Editing a minibinder against a single-strand binding protein

The target was a single-strand binding protein from Nocardioidaceae: MTVARVEKEPSPDDGERMGPAGGLATVNEVRLIGRLSLAAEERDLPSGDQLTAFRVVVNRPRDKRRGSRVQIDALECHTWVARVRRAAMTWQVGDVIEVNGSLRRRFFKTGGRLQSMTEVEVLTARRVSRAAAATRQAS

The starting design was a helical minibinder of 73 residues: GESIPERFDRLVERAVDDGPTPEAVEAFREIFREIADSPEFFRFRAGQLYDHIAAAYSPEAAERFLAEVFRGQ

The site lay mostly on the target's strands, mixing charged residues such as Arg55, Glu76 and Arg106 with nonpolar ones such as Ile72, Phe108 and Met117. Flanking loops added Arg66 and Arg69. The binder laid its third helix across the strands, with its first helix alongside. All structures and binding outcomes here were computed, and none was measured. Each variant was built on the running best and compared with it.

1. With serine in place of Gly47, predicted affinity fell sharply. This glycine, in the binder's third helix, had hydrogen-bonded through its backbone to the target's Arg55. The variant could not be placed reliably on the target, so its contacts were unknown. The helix may pass too close here to leave room for a side chain.

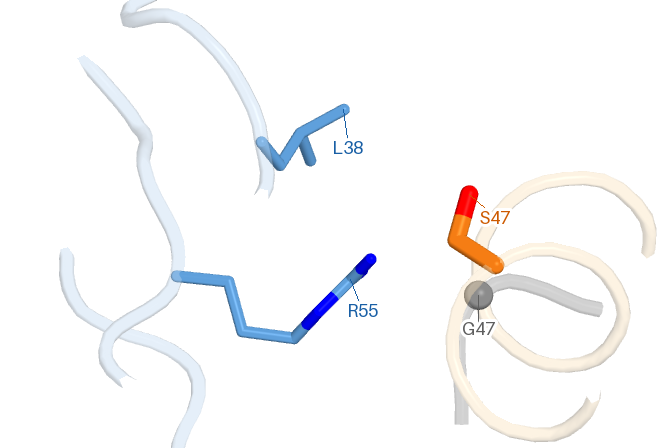
Serine in place of Gly47 near the target's Leu38 and Arg55, with the old residue gray, the new one orange and target residues blue. Only one of the repeated predictions is pictured each time, with dashes for its possible hydrogen bonds; the description keeps to bonds found in a majority of the models.

2. Glycine in place of Ala55 had a large negative predicted effect. The alanine's methyl group, farther along the third helix, had rested against the target's Ile72, and no dependable binding mode emerged without it. Glycine removes that nonpolar contact and tends to destabilize helices, either of which could explain the loss.

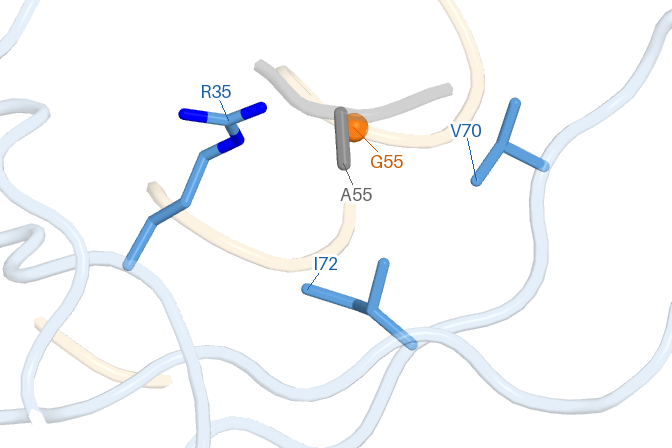
Glycine in place of Ala55, with the target's Arg35, Val70 and Ile72.

3. Aspartate in place of Gln48 sent computed binding down. From the middle of the third helix, the glutamine had lain against the target's Ala74 and hydrogen-bonded to its backbone and to Glu76. The variant's position was uncertain. Aspartate is shorter, lacks the amide's hydrogen-bond donor and would probably be repelled by Glu76.

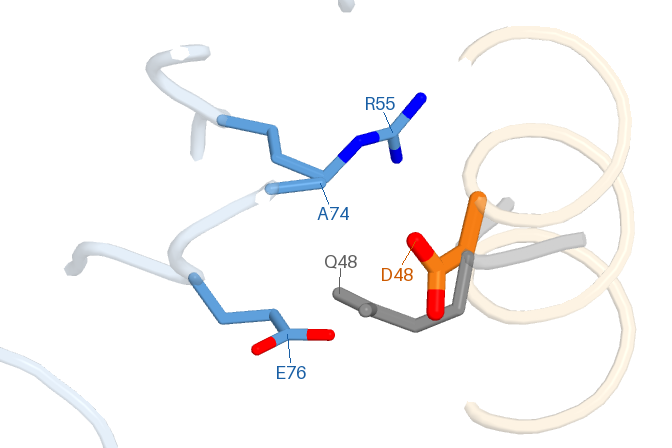
Aspartate in place of Gln48, with the target's Arg55, Ala74 and Glu76.

4. Threonine in place of Glu40 left predicted affinity about the same. Near the start of the third helix, the glutamate had formed salt bridges with the target's Arg43 and Arg106 and leaned on Phe108, whereas threonine only grazed Arg106. The bridges apparently added little, perhaps because water competes well for such charges. The starting design remained the running best.

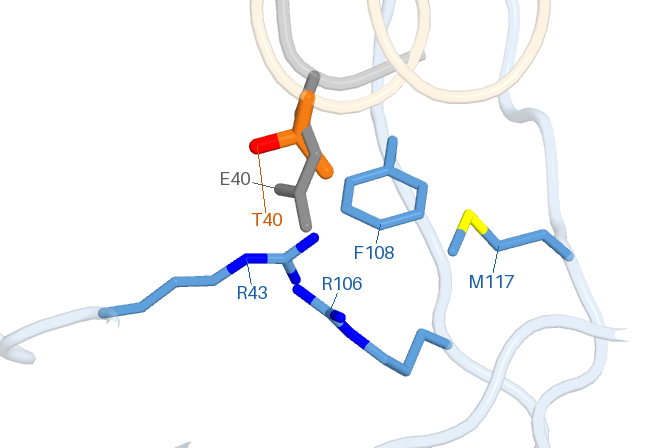
Threonine in place of Glu40, with the target's Arg43, Arg106 and Phe108.

5. The variant with glutamine in place of Asp51 was expected to be a much weaker binder. This third-helix aspartate had hydrogen-bonded to the target's Ser37, paired with Arg55 and fitted against Val57 and Ala74. The model found no convincing arrangement with glutamine. A longer, neutral side chain gives up the salt bridge and may also crowd the spot.

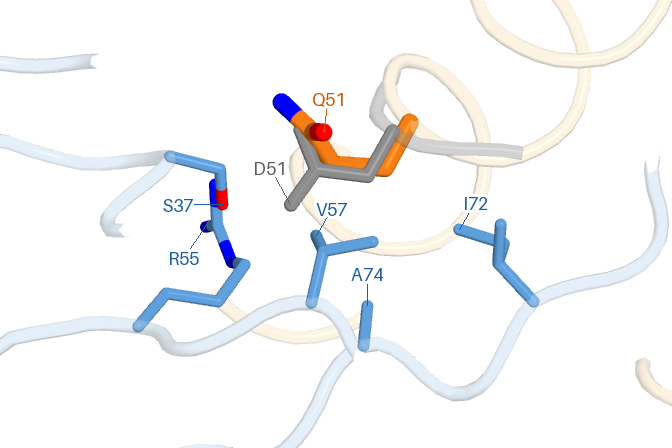
Glutamine in place of Asp51, with the target's Ser37, Arg55, Val57 and Ala74.

6. Isoleucine in place of Phe44, together with threonine in place of Asp51, lowered computed binding steeply. The binder's Phe44, also in the third helix, had covered the target's Glu76 and Met117, while Asp51 had engaged Ser37 and Arg55. The new complex was too uncertain to interpret. Losing the aspartate's charge was a plausible cause, but the edits could not be judged separately.

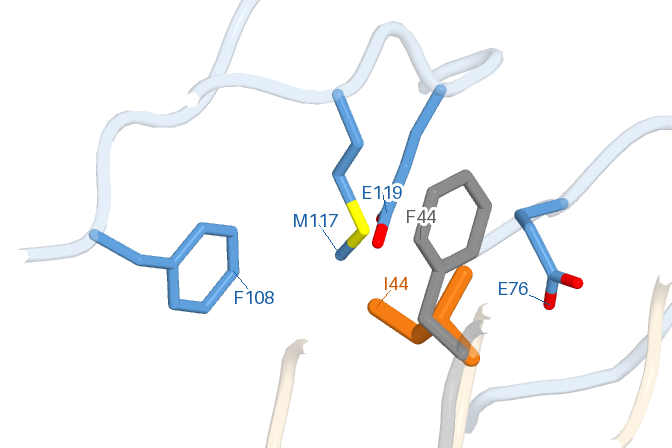
Isoleucine in place of Phe44, laid onto the earlier design's pose, with the target's Glu76, Phe108, Met117 and Glu119.

7. For glutamate in place of Asp17 and methionine in place of Ala55, the predicted effect was negative. Asp17, in the binder's first helix, had formed a salt bridge with the target's Arg66, and Ala55 had met Ile72. The variant lacked a trustworthy placement. Methionine may have been too bulky beside Ile72, although the longer acid could also have contributed.

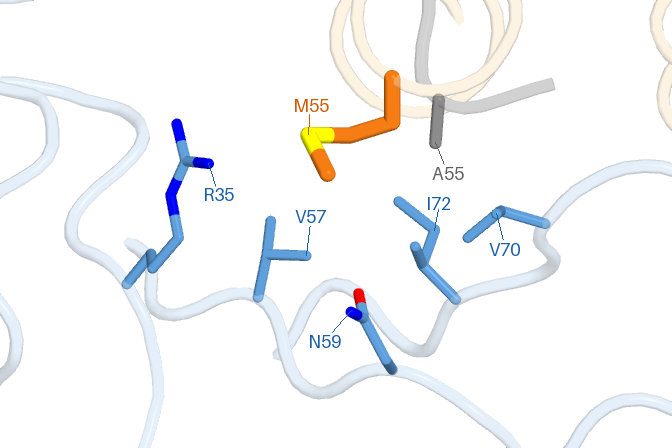
Methionine in place of Ala55, with the target's Val57, Val70 and Ile72.

8. Leucine in place of Phe41 probably lowered predicted affinity. Early in the third helix, the ring had nestled against the target's Phe108 and Gln115. Leucine still reached Phe108 but met Thr110 instead of Gln115. Its smaller surface may have filled the space less well, though the result was uncertain.

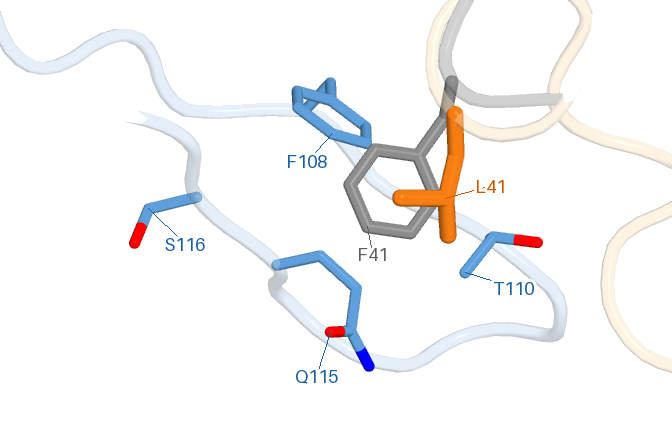
Leucine in place of Phe41, with the target's Phe108, Thr110 and Gln115.

9. With aspartate in place of Glu13, computed binding went up. In the first helix, the glutamate's salt bridge with the target's Arg66 gave way to a hydrogen bond with that residue involving the backbone. This exchange did not readily explain the gain. The variant became the running best.

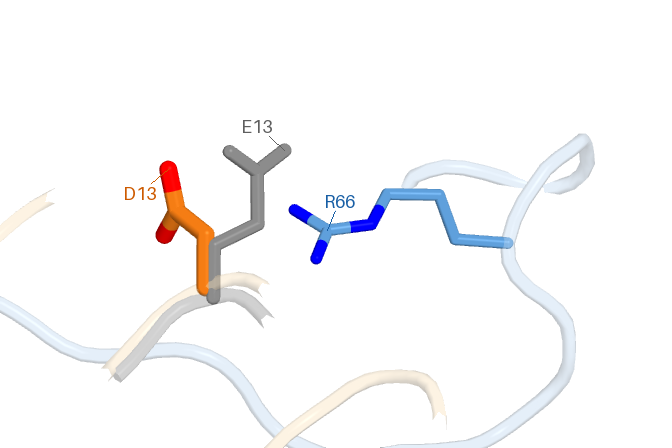
Aspartate in place of Glu13, with the target's Arg66.

10. Methionine in place of Arg45 had a positive predicted effect. The third-helix arginine had lain against the target's Met117, which the methionine only brushed, so closer packing was an unlikely explanation. Removing a positive charge near an arginine-rich surface may have helped. The edit joined Asp13 in the running best.

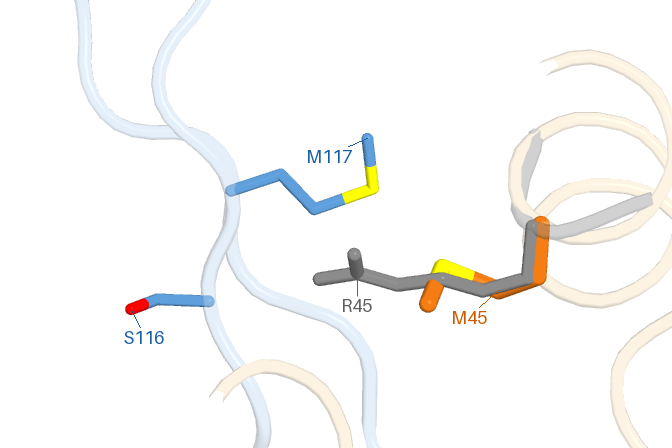
Methionine in place of Arg45, with the target's Ser116 and Met117.

11. Asparagine in place of Glu2 and lysine in place of Tyr57 gave a variant expected to be a weaker binder. At the binder's N-terminus, position 2 kept its backbone hydrogen bond to the target's Arg113. At the end of the third helix, the tyrosine had lain against the target's Arg69, but lysine found no lasting partner. The binder's Ala56 also lost its hydrogen bond to Arg69, while Asp17 gained a salt bridge there. Both edits made the binder more positive, so either could have been unwelcome near these arginines.

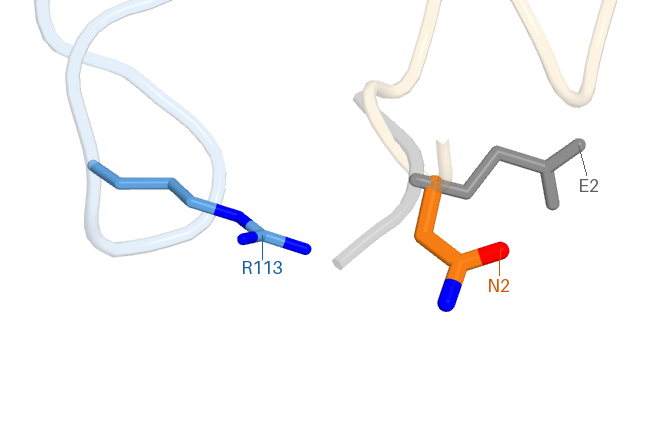
Asparagine in place of Glu2, with the target's Arg113.

12. Predicted affinity fell with asparagine in place of Asp51. The amide kept the contacts with the target's Ser37 and Val57 and touched Ala74, but the salt bridge to Arg55 became a hydrogen bond. A new contact between the binder's Phe44 and the target's Glu119 did not make up for it. Asparagine nearly matches aspartate in shape, so the charge itself seemed to matter, consistent with the glutamine and threonine variants.

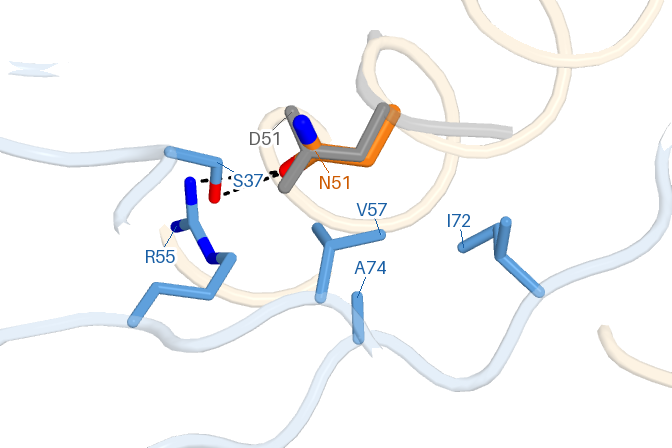
Asparagine in place of Asp51, with the target's Ser37, Arg55, Val57 and Ala74.

13. Aspartate in place of Gly1 and lysine in place of Phe44 raised predicted affinity. The terminal glycine had hardly reached the target's Arg113, whereas aspartate formed a salt bridge with it. Lysine preserved the ring's packing against the target's Glu76, Phe108 and Met117 and added salt bridges to Glu76 and Glu119, despite lying near Arg43 and Arg106. A long nonpolar stem with a charged tip plausibly suited this mixed patch. Neither edit was tried alone, and both entered the running best.

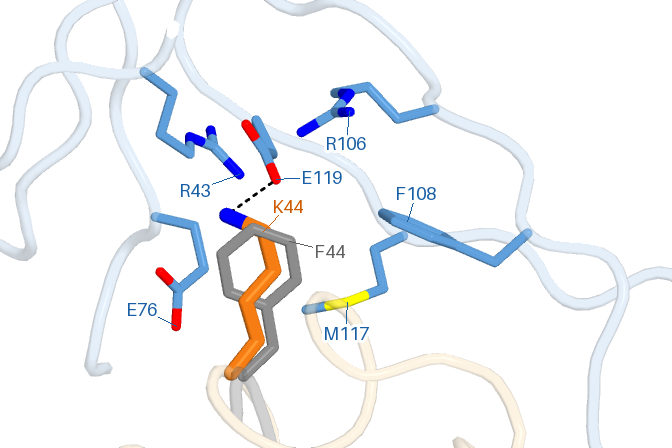
Lysine in place of Phe44, with the target's Glu76, Phe108, Met117 and Glu119.

14. Computed binding dropped sharply with asparagine in place of Glu34 and aspartate in place of Phe41. In the second helix, position 34 traded a backbone hydrogen bond with the target's Gly111 for one with Thr110. Asp41 paired with the target's Arg106 and still touched Phe108 and Met117, but gave up Thr110 and Gln115. Nearby, the binder's Glu40 lost Arg106 and Phe108, and Ser38 lost Thr110. Putting a charge among nonpolar groups was probably costly, though the other edit may have shared responsibility.

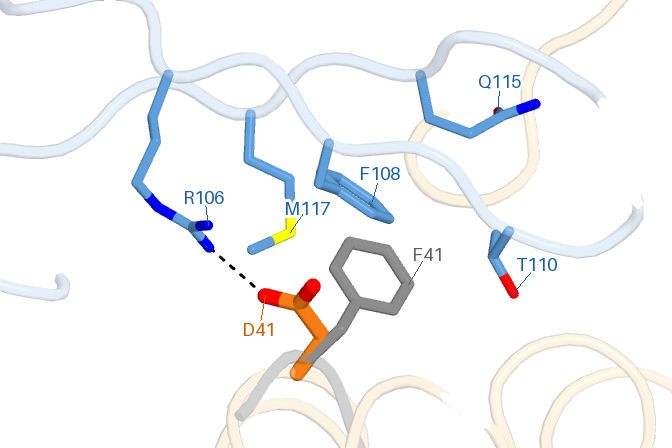
Aspartate in place of Phe41, with the target's Arg106, Phe108, Thr110, Gln115 and Met117.

15. The predicted effect of aspartate in place of Glu40 and tyrosine in place of Lys44 was negative. Asp40 retained the target's Arg106 and Phe108 but no longer reached Arg43. Tyrosine covered the target's Glu76, Phe108, Met117 and Glu119 without the lysine's salt bridges. Since position 40 had earlier tolerated threonine, losing the lysine's charge was the likelier cause, though this was not isolated.

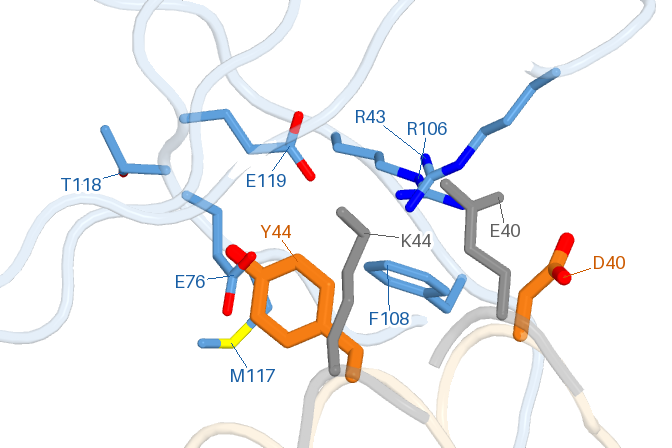
Tyrosine in place of Lys44 and aspartate in place of Glu40, with the target's Arg43, Glu76, Arg106 and Glu119.

16. Leucine in place of Phe41, now on the updated running best, left computed binding essentially unchanged. It kept the target's Phe108 and Met117 but lost Thr110 and Gln115. The binder's Lys44 and Met45 slipped off Met117 as Pro5 moved onto it, and Tyr57 gained a hydrogen bond to the target's Arg69. Such shifts may have balanced out, and the edit was not kept.

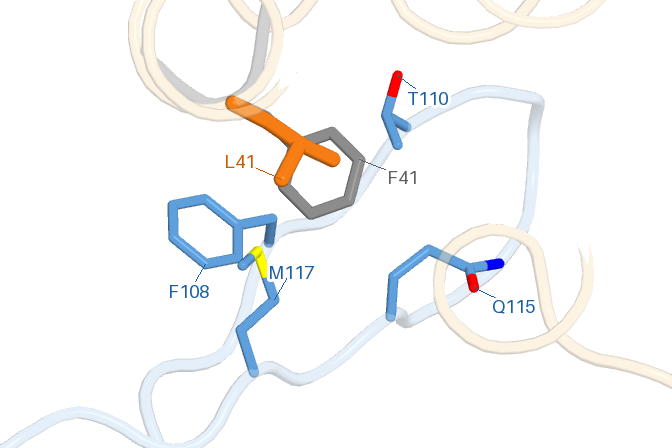
Leucine in place of Phe41, with the target's Phe108, Thr110, Gln115 and Met117.

The best design overall was variant 13, carrying Asp1, Asp13, Lys44 and Met45: DESIPERFDRLVDRAVDDGPTPEAVEAFREIFREIADSPEFFRKMAGQLYDHIAAAYSPEAAERFLAEVFRGQ

It was expected to be a much stronger binder than the starting design, and its interface was modelled with confidence. Asp13 made no notable target contact in that model, so its benefit remained unexplained.

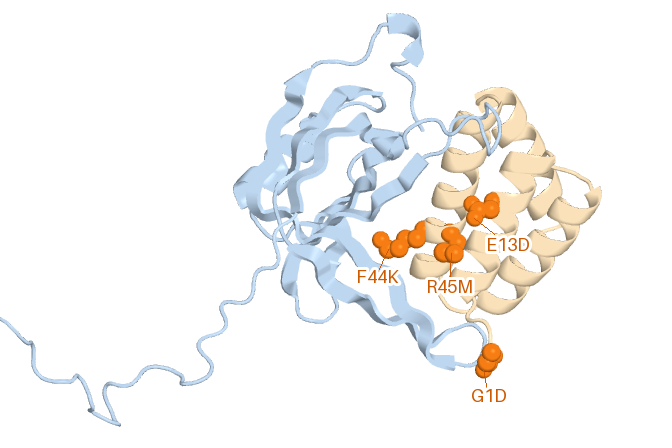
The final complex, with the target pale blue, the binder pale orange and side chains that differ from the start as orange spheres.

For this target, the predictions favored an interface carried by the binder's third helix. Its core called for glycine at 47 beside the target's Arg55, glutamine at 48 for Ala74 and Glu76, aspartate at 51 for Ser37 and Arg55, and alanine at 55 against Ile72. Position 41 suited a sizable nonpolar side chain against the target's Phe108, with phenylalanine the safer choice, and position 45 preferred methionine to arginine. Lysine at 44, facing the target's Glu76 and Glu119, and aspartate at 1, facing Arg113, were favored as a pair. Aspartate was preferred at 13, while position 40 was more forgiving.

The predictions argued against adding a side chain at 47, removing the methyl at 55, placing an acid at 48 or neutralizing 51. Evidence from combined edits also cautioned against a charge at 41, bulk at 55, tyrosine at 44 and lysine at 57.